Substitutions in a minibinder against a carp toxin-like protein

The target was the snake toxin/toxin-like domain-containing protein from Cyprinus carpio.

Target sequence: MGTLSNLLFLLLTVHSVNALKCYVCGSATTNQECNKSEQDCQAPLDTCMTTVGTLGGFTAISKTCSNSKLCTSAAAIASVDNNGNGVQVIIK

Starting binder sequence: QQQQQQQQQLRLQLEAMRDFYSAFYEEARKRKDDGGGSSKDERRILLMLEAIASIFEEELEDN

Predicted complex (target, then binder):
């Protein structure tokens, strides 16, 4: 119960922390549709990026692995007006 | 090896951005044909998506 159990627990813990998992979808109309597939991000990609576009009544969502540099730059470009039209970048 | 895996994943991300851009282009064209929708809002969204895609392309320029 002692040493072997602790080693097994440590091995499981290490596998859980080694990779960031992000949802990946090219274009979907809902989070439920977009959240069907996850991928392990290849280092040094360490951030999940969600892009939401809205034009009138049409909304589309894209999710991908990214990094903080790309996400910060994309978020600085993206904007949404008072009517809800535009692009929003969400960083996780 | 590690650089090549990162570059391949960034290429897939760029493809996803192009697919996203195409979806908005098609929707905006449909709204224009129906006489609805603002071409100003369409152009603004397409320009933002194009600018974001350019940032991803810059990251792919390593050789």
């Amino acid at each position: 119960m002692g040493t072997l159990s602790n080693l097994l627990f440590l091995l499981l813990t290490v596998h859980s922390v080694n990779a960031l998992k992000c949802y990946v979808c090219g274009s979907a109309t809902t989070n439920q549709e977009c959240n069907k597939s996850e991928q392990d991000c290849q280092a040094p990609l360490d951030t999940c990026m969600t892009t939401v576009g809205t034009l009138g009544g049409f909304t589309a969502i894209s999710k991908t692995c990214s990094n903080s540099k790309l996400c910060t730059s994309a978020a600085a470009i993206a904007s949404v007006d008072n009517n809800g039209n535009g692009v929003q970048v969400i960083i996780k | 090896q590690q650089q090549q895996q990162q570059q391949q994943q960034l290429r897939l991300q760029l493809e996803a951005m192009r697919d996203f851009y195409s979806a908005f282009y098609e929707e905006a064209r449909k709204r224009k044909d129906d006489g609805g929708g603002s071409s100003k809002d369409e152009r603004r969204i397409l320009l933002m998506l194009e600018a974001i895609a350019s940032i991803f392309e810059e990251e792919l320029e390593d050789n």

Nothing was measured experimentally; all structures and binding effects were computational predictions.

Design 1. With Q2A and L10I in the binder, predicted binding stayed about level with the starting design, which remained the reference. A2 grazed target P44, where Q2 had made no lasting contact. L10 had brushed target L45 and L70, and I10 settled against the latter without evident benefit.

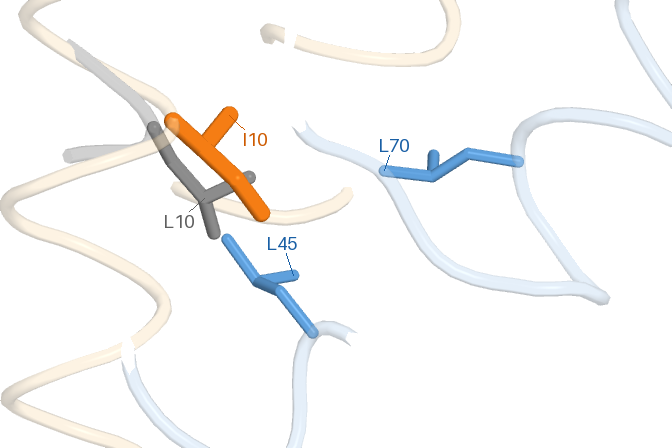
L10I near target L45 and L70, with the old side chain in gray, the new one in orange and target residues in blue. Only one of the repeated predictions is pictured each time, with dashes for its possible hydrogen bonds; a bond that most other predictions lack is treated as absent in the text.

Design 2. Together, R44L, L49K and A51I were predicted to be highly detrimental to binding and were dropped. R44 had formed hydrogen bonds to target S79 and N85 and a salt bridge with target D81, while L49 and A51 lay against target V87 and I77, respectively. The variant could not be placed reliably. Losing the arginine's polar bonds and putting a charge beside a valine were both plausible causes.

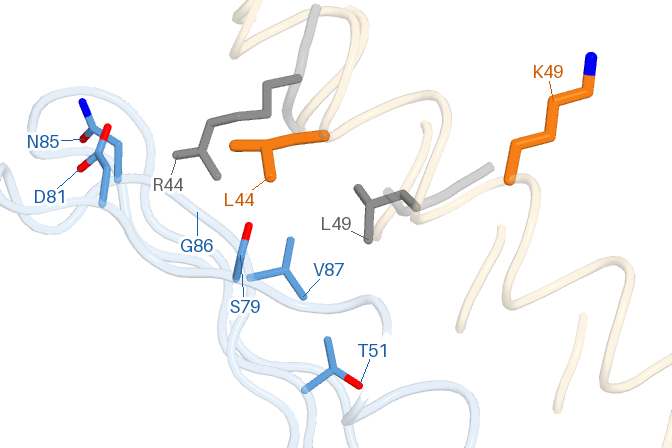
R44L and L49K with target T51, S79, D81, N85, G86 and V87.

Design 3. The I52R substitution sharply reduced predicted affinity and was not kept. I52 had rested on A74 and I77 of the target's helix, and the variant gave no dependable model of the complex. That nonpolar surface probably could not accommodate a long, charged side chain.

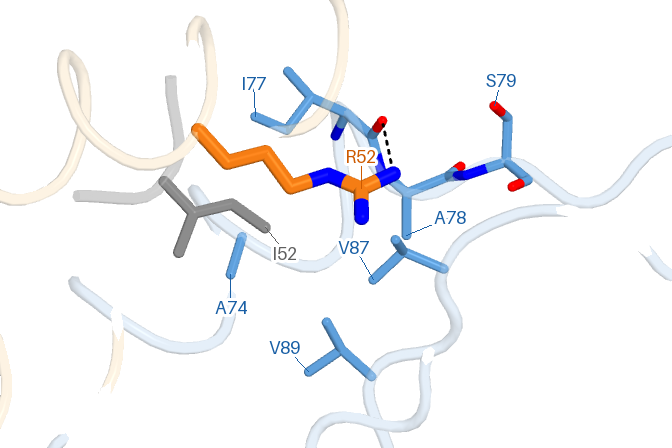
I52R with target A74, I77, A78, S79, V87 and V89.

Design 4. Computationally, the binder carrying F24M and M48L bound comparably to the reference, which stayed in place. M24 kept target G53, F58 and A60 but lost T54 and L55. L48 kept target I77 and V87 but lost A78, S79 and G86. Both replacements were hydrophobic, which may have preserved the packing that mattered.

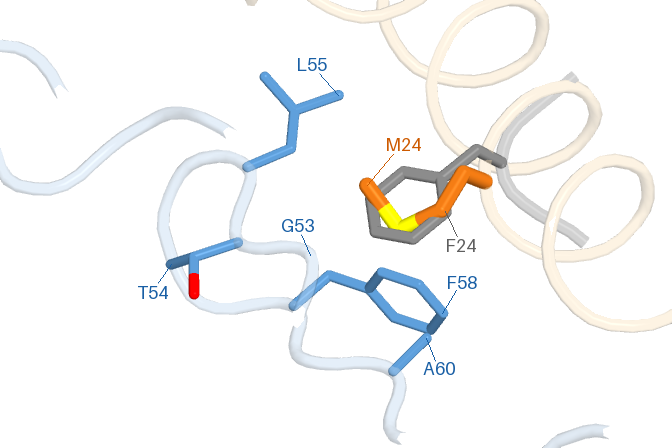
F24M with target G53, T54, L55, F58 and A60.

Design 5. When F56Y and E59Q were made, predicted binding hardly moved, and the reference stood. Y56 lay on target M49 and L70 as the phenylalanine had. Q59 still touched target L70 but gave up the salt bridge to target K69, suggesting that this charge pair was dispensable here.

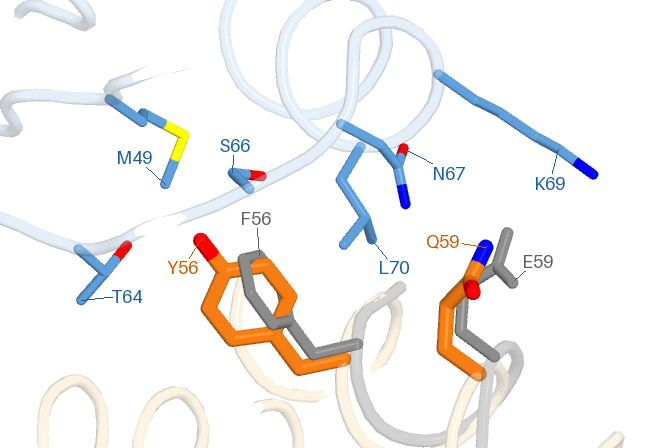
F56Y and E59Q with target M49, T64, S66, N67, K69 and L70.

Design 6. The pair F24E and D41G was predicted to be severely detrimental relative to the reference and was discarded. F24 had covered target G53, T54, L55, F58 and A60, and D41 had hydrogen-bonded to target N85. No reliable binding arrangement emerged. A carboxylate probably suited that largely nonpolar patch poorly, though glycine may also have loosened the binder's second helix.

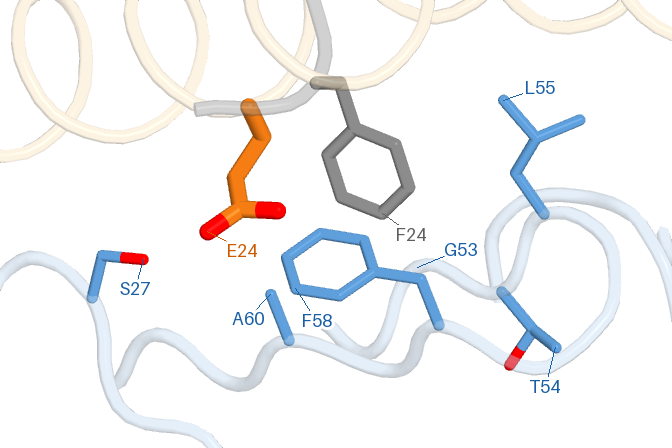
F24E, laid onto the earlier design's pose, with target S27, G53, T54, L55, F58 and A60.

Design 7. The I55A and F56W substitutions were about neutral for predicted affinity and were not retained. I55 had leaned on target S73 and I77, whereas A55 only skimmed target L70 and S73. W56 kept target L70 and exchanged M49 for S66. Binder E59 gained a hydrogen bond to target N67, so gains may have balanced losses.

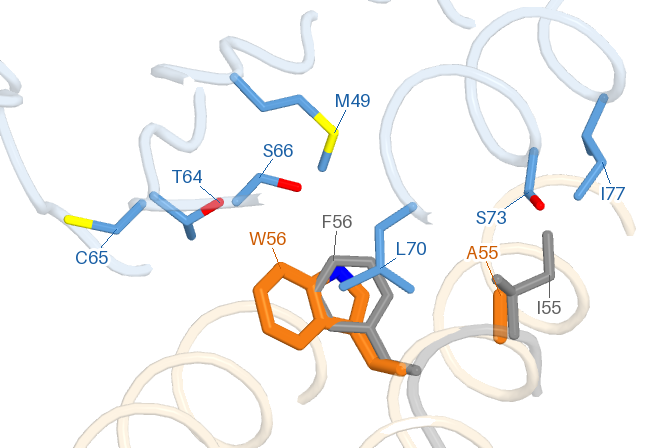
F56W and I55A with target M49, S66, L70, S73 and I77.

Design 8. Computationally, the binder carrying Q6V, Q13G and M48D bound far more favorably than the reference and replaced it. V6 extended the packing on target P44 to Q42 and L45. G13 lost a hydrogen bond to the backbone of target C65 and only grazed T64. D48 kept target I77 and traded the methionine's other packing for a hydrogen bond to target S79. Elsewhere, Q9 gained a hydrogen bond to target Q39, F20 reached target G53 and I45 reached target V87. Removing the side chain at 13 may have let the helices seat better, but no substitution was tested alone.

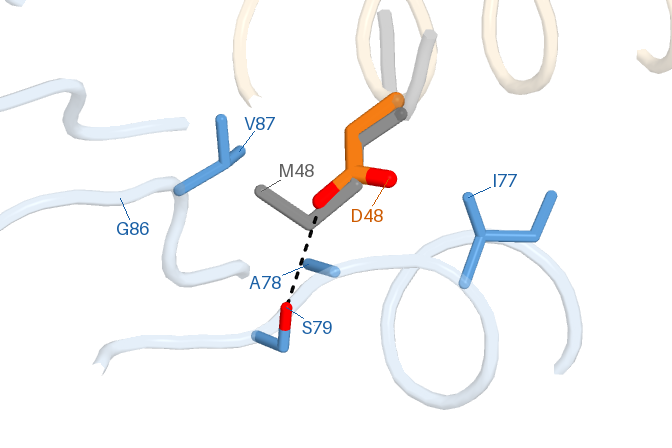
M48D with target I77, A78, S79, G86 and V87.

Design 9. With Q2P and I55L added, predicted binding went up, and this design became the reference. P2 lost a faint contact with target A43. L55 stayed on target S73, A74 and I77 while releasing L70. Leucine generally favors a helix more than isoleucine does, but the contacts did not explain the gain.

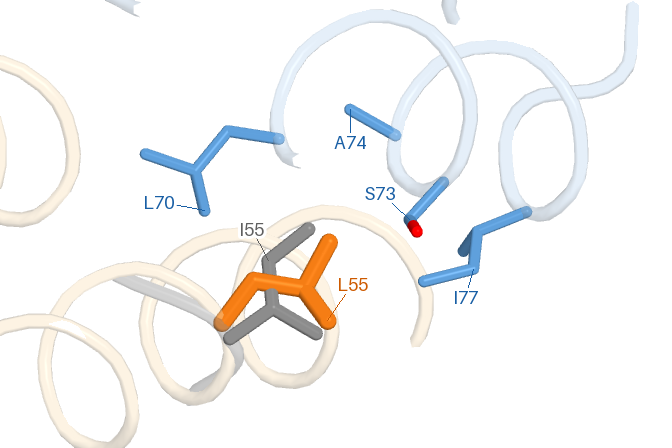
I55L with target L70, S73, A74 and I77.

Design 10. Q9E was predicted to be neutral for binding and was left out. E9 retained the packing on target C41, Q42 and L45 and the hydrogen bond to the Q42 backbone. It lost hydrogen bonds to target Q39 and D40, which apparently contributed little overall.

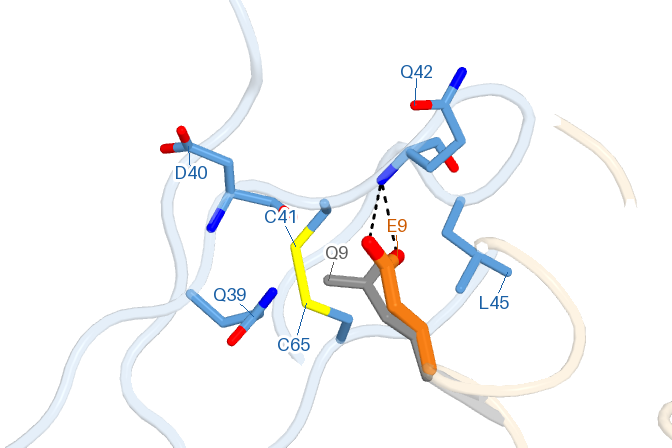
Q9E with target Q39, D40, C41, Q42, L45 and C65.

Design 11. The G13E, F24M and R31K substitutions greatly reduced predicted affinity and were rejected. E13 made closer contact with target T64 and hydrogen-bonded to the target's C65 backbone, but V6 lost target Q42 and L45, and Q9 lost its bond to target Q39. M24 held only target G53 and F58, and K31 lacked the arginine's hydrogen bond to the backbone of target L55. Since F24M had been tolerated in design 4, renewed bulk at 13 or the lost bond at 31 seemed the likelier cause.

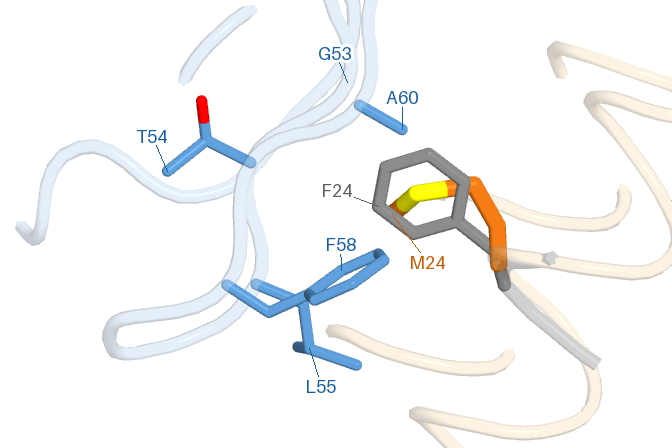
F24M with target G53, T54, L55, F58 and A60.

Design 12. Computationally, the binder carrying F24L and D48Y bound less favorably than the reference and was set aside. L24 kept most of the phenylalanine's contacts but lost target T54. Y48 added packing on target A78 and V87 and hydrogen bonds to target S79. However, R31 and D41 lost their hydrogen bonds to target L55 and N85, so accommodating the large ring may have disturbed the fit elsewhere.

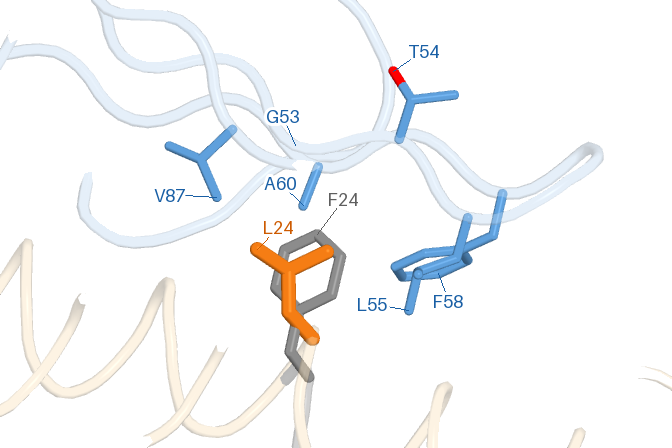
F24L with target G53, T54, L55, F58, A60 and V87.

Design 13. When M17R, A28Y and R44E were introduced, predicted binding went down, and the reference was kept. R17 turned light contacts with target T51 and S62 into hydrogen bonds, while Y28, like the alanine, scarcely reached target L55. E44 lost the salt bridge to target D81 and the hydrogen bond to target N85. Reversing the charge beside an aspartate was a plausible cause of the decline.

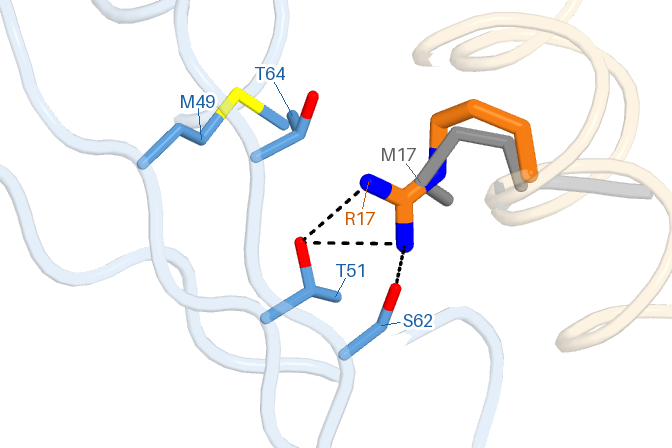
M17R with target M49, T51, S62 and T64.

Design 14. F20T, I45Q and D48E were predicted to be jointly detrimental and were not adopted. F20 had spread across the target's strands, including T51, V52, A60 and I61. T20 packed only against target A60 and hydrogen-bonded to target G26 and S62. Q45 exchanged packing on target L55 for a bond to the T54 backbone. E48 bonded to target S79, while R44 lost target D81 and N85. The new hydrogen bonds apparently did not repay these losses.

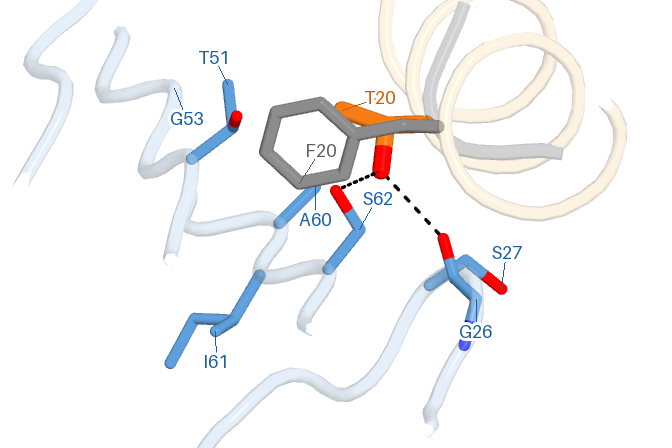
F20T with target G26, S27, T51, G53, A60, I61 and S62.

Design 15. The F24M, K40R and D62N substitutions were neutral with respect to predicted affinity, leaving the reference unchanged. M24 again held only target G53 and F58. Position 40 made no stable contact with either side chain, and N62 lost only a glancing one with target K69. Methionine at 24 thus appeared tolerable despite its smaller footprint.

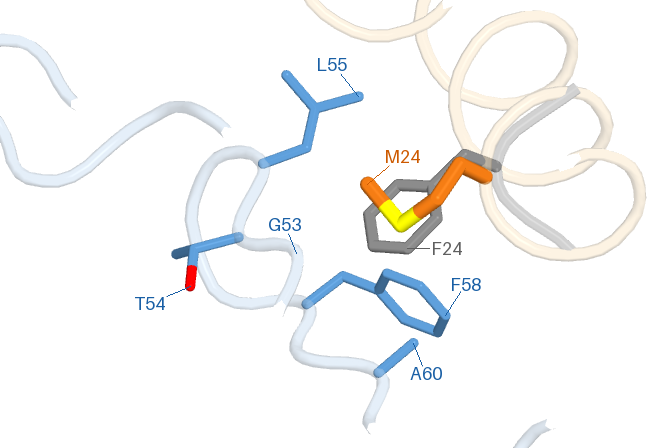
F24M with target G53, T54, L55, F58 and A60.

Design 16. Computationally, the binder carrying Q5M bound much like the reference and was not taken forward. Both side chains lay against target Q42, and a more hydrophobic partner seemed to offer that polar residue no advantage.

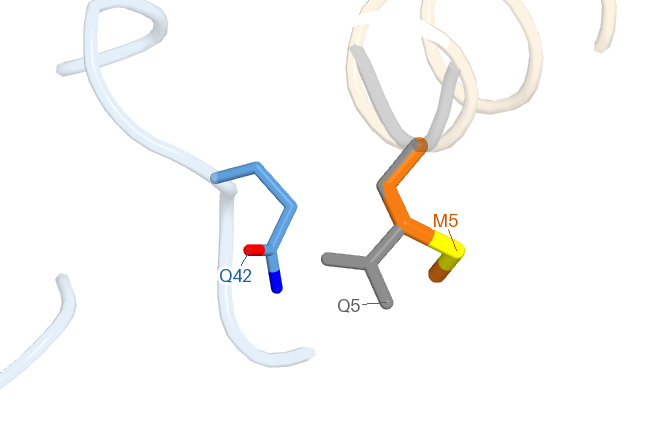
Q5M with target Q42.

Design 17. With L10M, F20H and D48T in place, predicted binding stayed put, as did the reference. M10 kept target L45, and T48 added target A78 and V87 to the contact with I77. H20 preserved much of the phenylalanine's packing and hydrogen-bonded to target G26, A60 and S62. That retained coverage may explain why this design fared better than the one with threonine at 20.

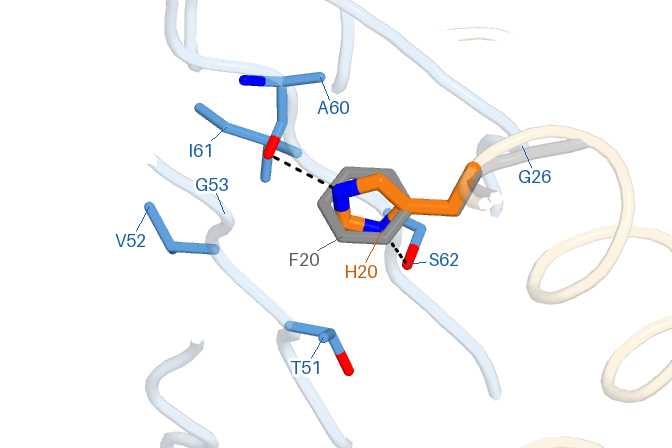
F20H with target G26, T51, V52, G53, A60, I61 and S62.

Design 18. F20L was predicted to be beneficial for binding and was carried into the reference. L20 kept target T51, A60 and I61 while giving up S27, V52, G53 and S62. New packing appeared between A16 and target G26, M17 and target T51, and D48 and target V87, although V6 lost target P44 and Q9 no longer packed against target Q42. The smaller hydrophobic side chain probably let its neighbors approach the target more closely.

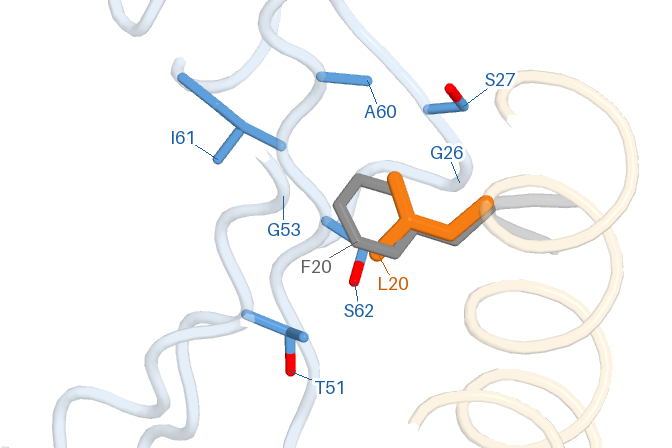
F20L with target G26, S27, T51, G53, A60, I61 and S62.

Design 18 was the best overall, carrying Q2P, Q6V, Q13G, F20L, M48D and I55L. It was predicted to bind far better than the starting design, and its interface was modelled with confidence.

Final binder sequence: QPQQQVQQQLRLGLEAMRDLYSAFYEEARKRKDDGGGSSKDERRILLDLEAIASLFEEELEDN

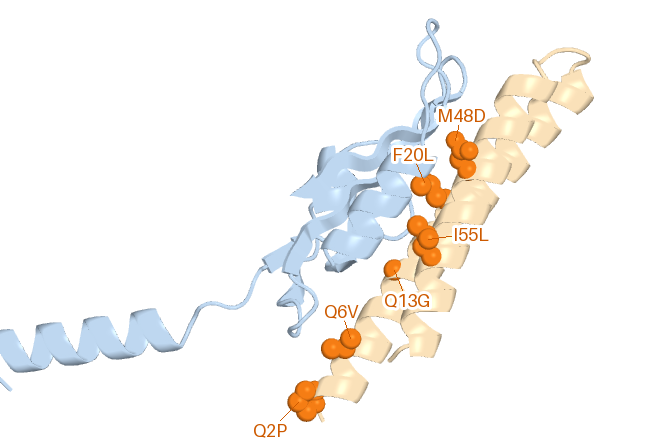
The final complex, with the target in pale blue, the binder in pale orange and side chains that differ from the start as orange spheres.

The predictions favored a mainly hydrophobic face across both binder helices. On the first, leucine beat phenylalanine at 20 against target T51, A60 and I61, while phenylalanine or methionine at 24 suited the patch around target F58. Valine at 6, glycine at 13 and aspartate at 48 were strongly favored as a set. On the second helix, the preferred arrangement had I45 on target L55 and V87, I52 and L55 on target A74 and I77, and an aromatic residue at 56 on target L70, although the gain with leucine at 55 was shared with Q2P. Arginine at 44 appeared to suit the polar edge near target S79 and D81.

The clearest thing to avoid was arginine at 52. Combined substitutions also argued against charge at 24 or 49, glutamate at 13, replacing R44, and trading the packing at 20 and 45 for hydrogen bonds. Extra contacts alone did not reliably improve predicted binding, which seemed to depend more on side chains that let the rest of the interface stay seated.